# Nanobody variants against an Aquirufa response regulator receiver protein

The target is a response regulator receiver protein from Aquirufa.

Target sequence: MKIHNVLVVGKNEAIVALLIKLVNKYPELFALGTCELEEVPTICQISPVDVLLFSSGLCLAEEKDISQKVAQFHSNVKTVEHFGGGSGLLRTELNQALGLILACPE

Starting nanobody, numbered sequentially along the chain: EVQVVESGGGLVQPGGSLRLSCAASGFSFSLSFNDIAWYRQAPGNQHERVAIILDDGTAKYPDSVKGRFTISRDNAKNTGYLQMNSLKSEDTAVYYCARMAYNDRTKTIRVYWGQGTQVTVSS

All structures and binding changes here come from a model's assessment of the predicted interface, not from measurement.

## 1. K107P + I109F

This pair of CDR3 mutations is predicted to be harmless. Binder I109 lies against target E13, V16, A17, I20 and C35; phenylalanine covers much the same patch and keeps the main-chain hydrogen bond with C35. Binder position 107 only grazes target E13 with either residue. With nothing gained, the starting nanobody remains the template.

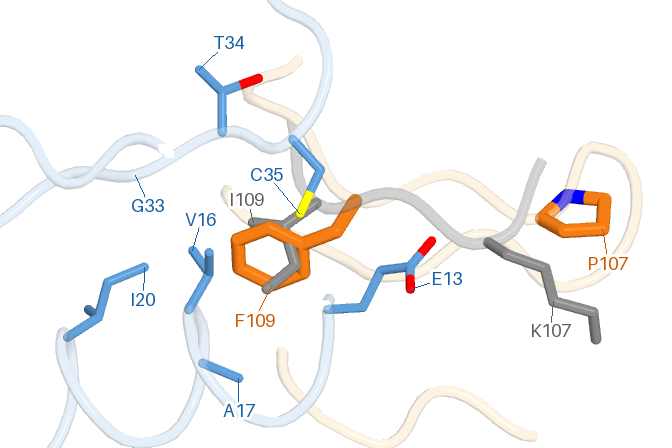
I109F + K107P near target E13, V16, I20 and C35, with old side chains gray, new ones orange and target residues blue. Only one of the repeated predictions is pictured each time, with dashes for its possible hydrogen bonds; the description keeps to bonds found in a majority of the models.

## 2. S32R + R110N

Together these mutations are predicted to be very harmful. Binder S32, in CDR1, has no lasting contact, whereas R110 forms salt bridges with target E36 and E39. The mutant cannot be placed reliably on the target. Losing the positive charge beside two glutamates is a plausible cause, though the new arginine may contribute.

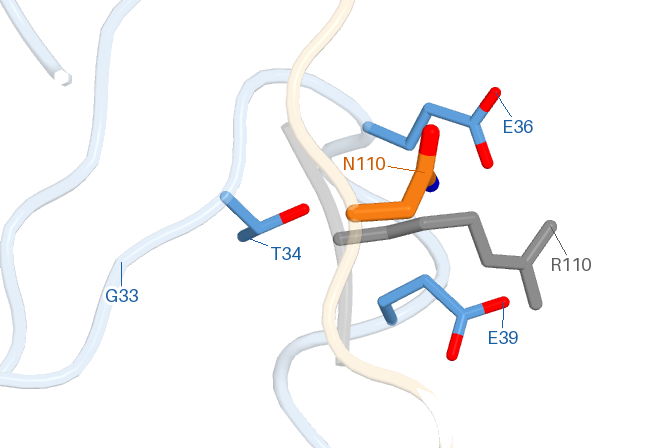
R110N beside target E36 and E39.

## 3. T108I + R110Y

The prediction for this mutant is strongly harmful. Binder T108 and R110 both rest against target E36 in the template, and no dependable complex emerges without them. Isoleucine removes a hydroxyl and tyrosine removes the charge, so either could suit this acidic patch poorly.

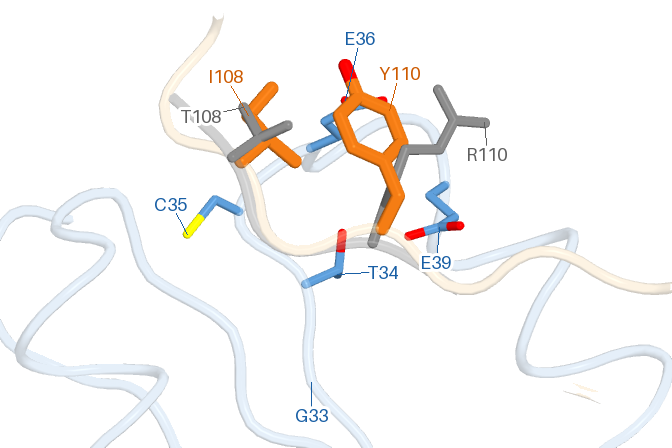
T108I + R110Y laid onto the template's pose, near target E36 and E39.

## 4. L54S

On its own, L54S is predicted to be severely harmful. This CDR2 leucine leans on N24 in a target helix, and with serine the binding mode becomes uncertain. The small polar side chain probably cannot supply the same packing, although so modest a contact hardly explains the size of the effect.

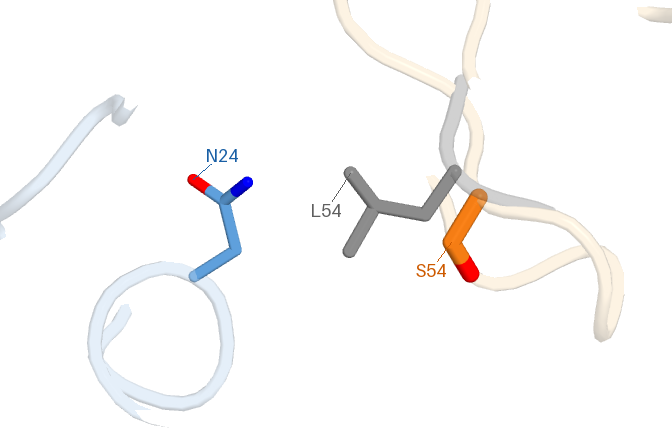
L54S next to target N24.

## 5. M100F + R110H

This combination is predicted to do great harm. Binder M100, in CDR3, fits against target I20 and L32, where a rigid ring may be harder to accommodate. Histidine, shorter than arginine and mostly neutral, is unlikely to keep the salt bridges of binder R110. The mutant has no trustworthy structure to distinguish these explanations.

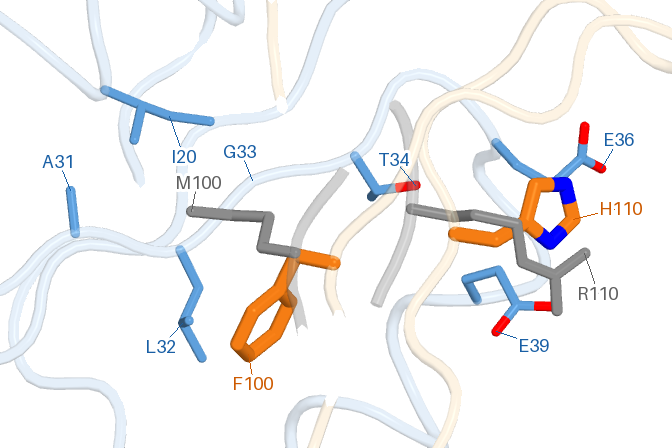
M100F + R110H with target I20, L32, E36 and E39.

## 6. K60I

A very harmful effect is predicted for K60I. The CDR2 lysine donates hydrogen bonds to the backbone of target N24, Y26 and L29, around the end of a helix. Isoleucine has no side-chain donor, which probably explains why the mutant finds no convincing orientation.

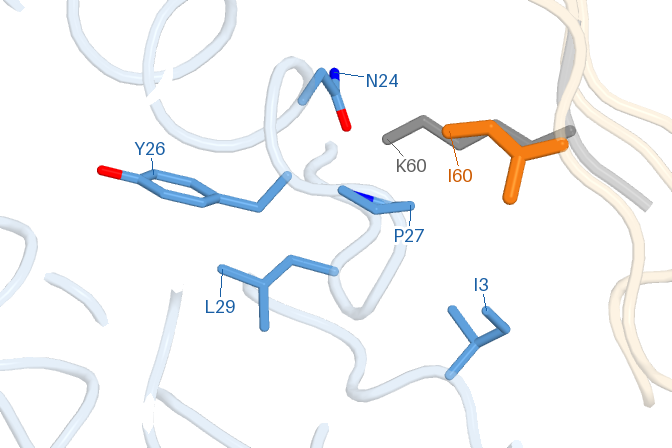
K60I near target N24, Y26 and L29.

## 7. Y102H

Y102H is predicted to be helpful. The CDR3 tyrosine touches target E13, while histidine reaches both E13 and A17, suggesting that the smaller ring fits this helix better. Binder H47 also gains a hydrogen bond to the backbone of target Q45. This mutant becomes the template.

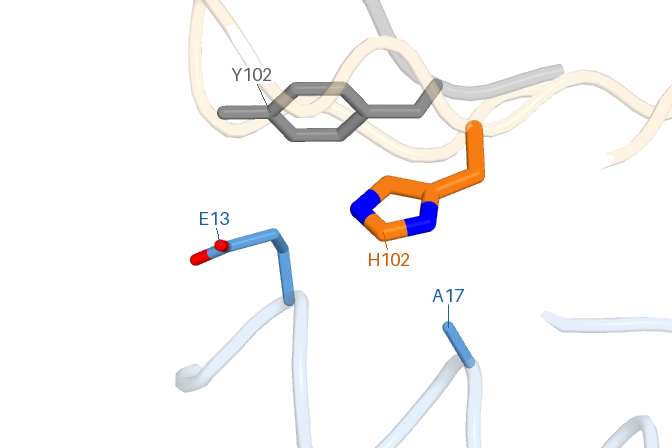
Y102H beside target E13 and A17.

## 8. K107H + I109H

The two histidines are predicted to be highly harmful. In the new template, binder K107 forms a salt bridge with target E13, and I109 covers the largely nonpolar patch around target V16, A17 and I20. A polar ring may suit that patch badly, but the mutant's placement is unresolved and neither mutation is tested alone.

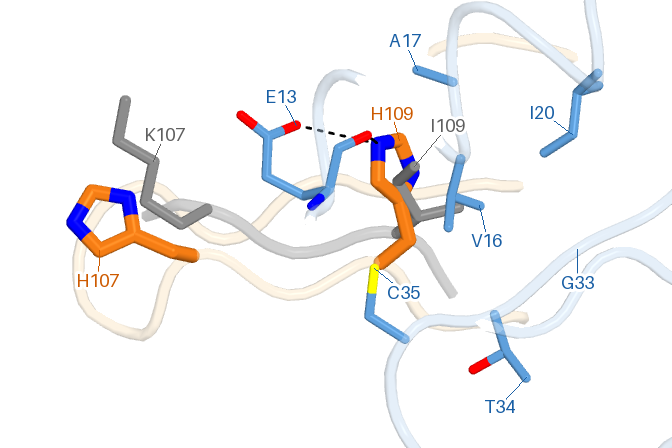
I109H + K107H among target E13, V16, A17 and I20.

## 9. R110N + V111Y

Severe harm is predicted for this pair. Binder R110 pairs its charge with target E36, while V111 touches target I43 and hydrogen-bonds through its backbone to target E39. No reliable complex remains. Asparagine cannot form the salt bridge, and tyrosine may be too large for the valine's place.

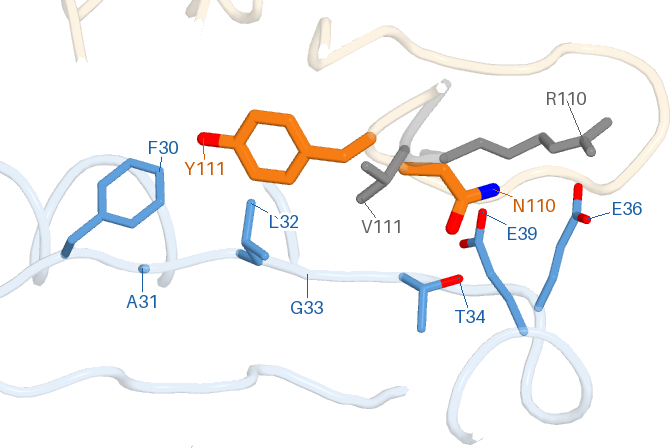
V111Y + R110N laid onto the template's pose, near target L32, E36 and E39.

## 10. F33I + I109P

This mutant is predicted to be very harmful, with no settled binding mode. Binder F33, in CDR1, spreads over target A17, I20 and K21, a surface isoleucine may cover less well. Proline lacks a backbone NH and could disrupt the main-chain pairing between binder position 109 and target C35.

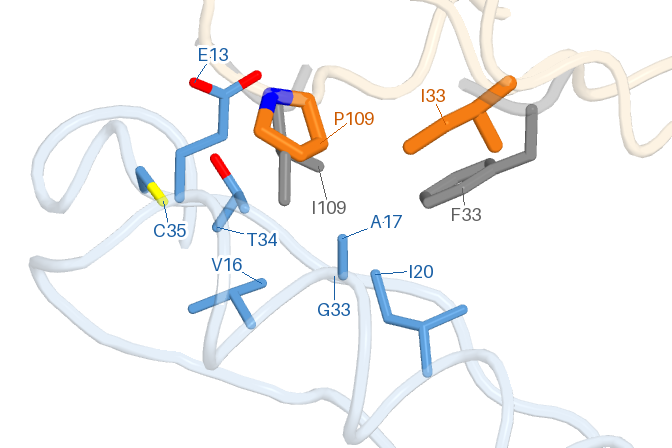
I109P + F33I with target A17, I20 and C35.

## 11. M100Q + K107E

These mutations are predicted to be harmless, leaving the template unchanged. Binder Q100 keeps methionine's contacts with target I20 and L32 and adds a hydrogen bond to the backbone of target G33. Binder E107 gives up the salt bridge with target E13. A gain and a loss may cancel, or both may be small.

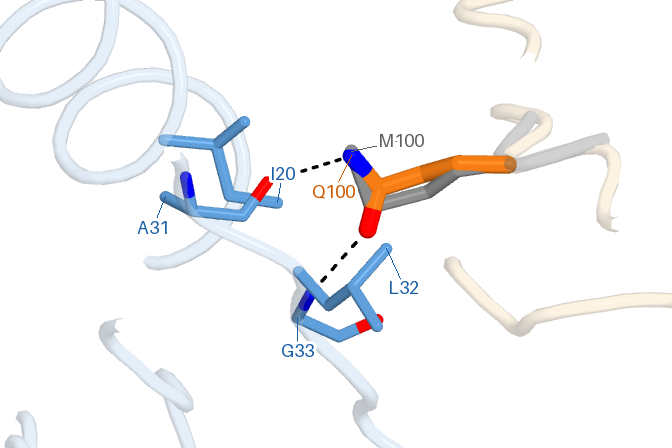
M100Q beside target I20, L32 and G33.

## 12. I109Y + R110H

Changing these neighbors is predicted to be strongly harmful. Tyrosine brings bulk and a hydroxyl to the patch around target V16 and I20, while histidine probably forfeits the salt bridge with target E36. The complex is too uncertain to interpret, but the tolerance of binder F109 in mutant 1 argues against an aromatic ring alone being the problem.

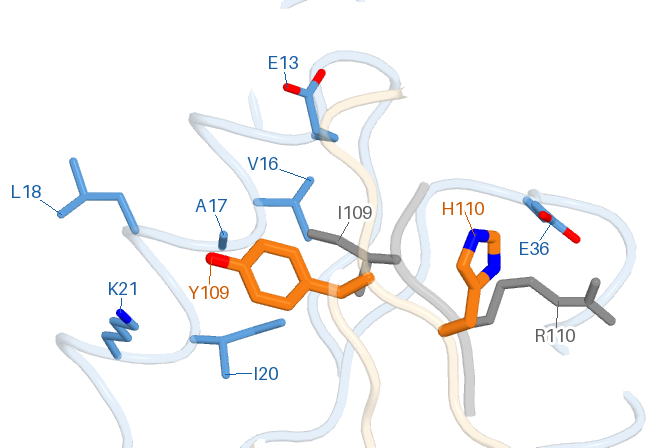
I109Y + R110H laid onto the template's pose, near target V16, I20 and E36.

## 13. F33E + M100Y

The predicted effect is very harmful. Binder F33 and M100 both meet target I20, and replacing them leaves no credible arrangement of the partners. Glutamate puts a charge where a nonpolar ring lay, and tyrosine may crowd the space beside target L32. Either could be responsible.

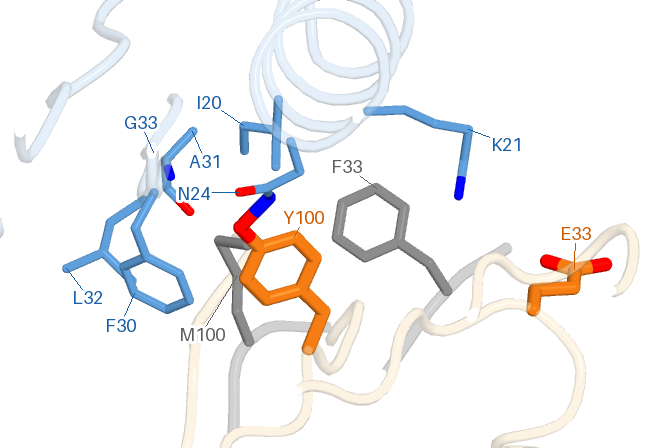
M100Y + F33E near target I20, K21 and L32.

## 14. K60V + I109H

This pair is predicted to be highly harmful, and the nanobody docks differently. Binder V60 loses the lysine's hydrogen bonds to the target backbone. Binder H109 still touches target A17 and I20, but its main chain pairs with target G33 instead of C35. Altering both anchors may be what lets the binder shift.

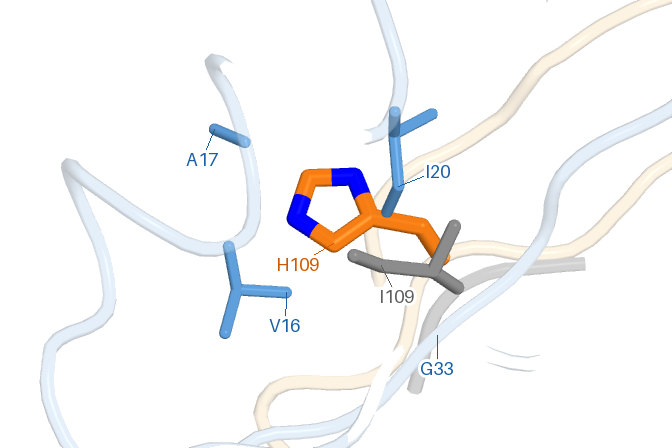
I109H near target A17, I20 and G33, with the old binder laid onto the new pose.

## 15. L54S + K107A

The two shorter side chains are predicted to be harmful. Binder S54 loses touch with target N24, and A107 loses the salt bridge with target E13. Elsewhere, binder Y39 parts from target I46 and binder R49 loses its hydrogen bond to target N5, while binder A37 and W113 pick up target F30 and L32, respectively. The harm is less than for L54S on the earlier template, for reasons the contacts do not settle.

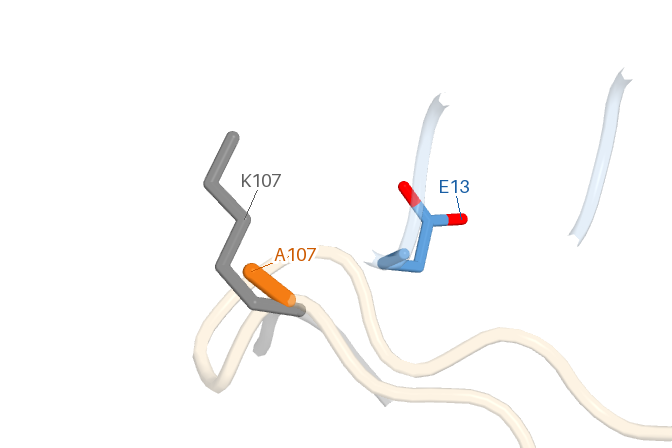
K107A beside target E13.

## 16. M100Q + H102R

A helpful effect is predicted for this pair. Binder Q100 retains the packing against target I20 and L32 and hydrogen-bonds to the backbone of A31 and G33 in a target strand. Binder R102 trades contact with target A17 for A14 and forms a salt bridge with target E13. Both look favorable, though their shares cannot be separated, and both enter the template.

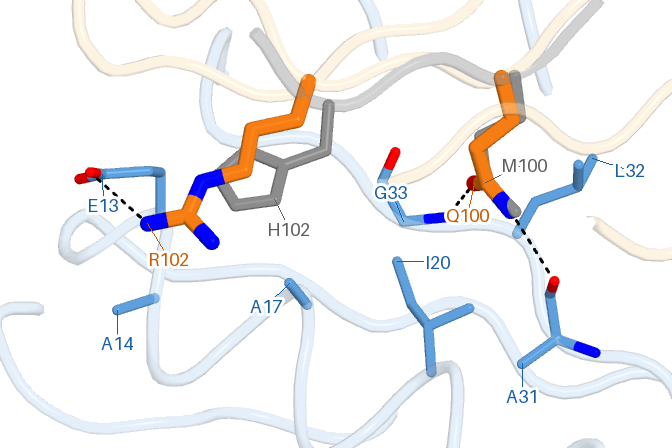
M100Q + H102R with target E13, A14, A31 and G33.

## 17. D35L + A59T

These mutations are predicted to be helpful, and both are kept. Binder D35, in CDR1, only brushes target I20 and N24, whereas leucine settles against target F30. Binder Q100 gains packing with target G33 but loses its hydrogen bond to target A31. Replacing a charge with nonpolar contact is the likelier benefit, since binder position 59 has no persistent contact before or after, but an indirect effect of threonine remains possible.

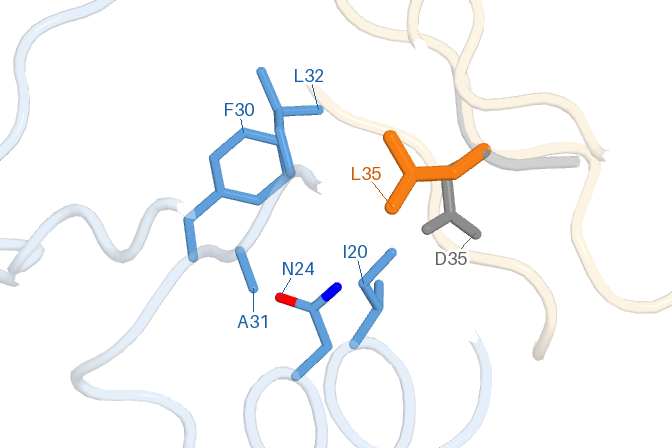
D35L among target I20, N24 and F30.

## What the predictions favor

The best design carries D35L + A59T + M100Q + Y102R. Its interface is modelled with confidence, and it is predicted to be far better than the start.

Final sequence: EVQVVESGGGLVQPGGSLRLSCAASGFSFSLSFNLIAWYRQAPGNQHERVAIILDDGTTKYPDSVKGRFTISRDNAKNTGYLQMNSLKSEDTAVYYCARQARNDRTKTIRVYWGQGTQVTVSS

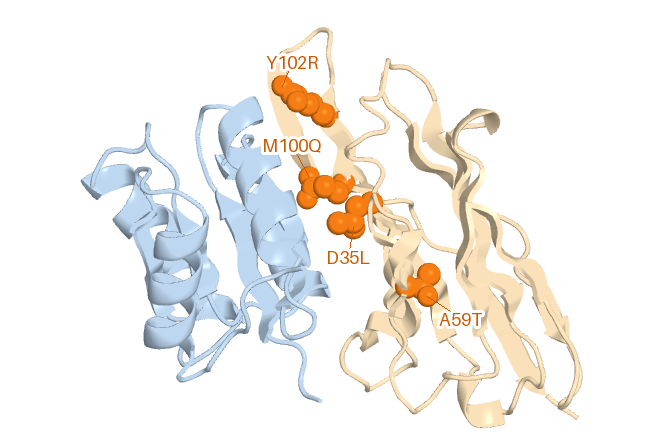
The final complex, with the target pale blue, the binder pale orange and side chains that differ from the start as orange spheres.

The predictions favor nonpolar side chains over the target's I20 helix and F30 strand. Binder F33 and I109 cover the helix, with L54 at its end, while L35 and I52 meet target F30. Phenylalanine appears acceptable at binder position 109. In the framework, binder Y39, H47 and W113 gather around target I46, and R49 hydrogen-bonds to target N5.

Exposed target backbone appears to call for hydrogen-bond donors: binder K60 toward target L29, and Q100 toward target G33. The acidic sites favor long, positive side chains, with binder R102 at target E13 and R110 by target E36 and E39. Binder position 107 seems more forgiving.

The clearest changes to avoid are a nonpolar replacement for binder K60 and serine in place of L54. Every mutant that loses binder R110 or F33, puts an aromatic ring at 100, or puts histidine, tyrosine or proline at 109 is also predicted to be very harmful, although each of these warnings rests on paired mutations.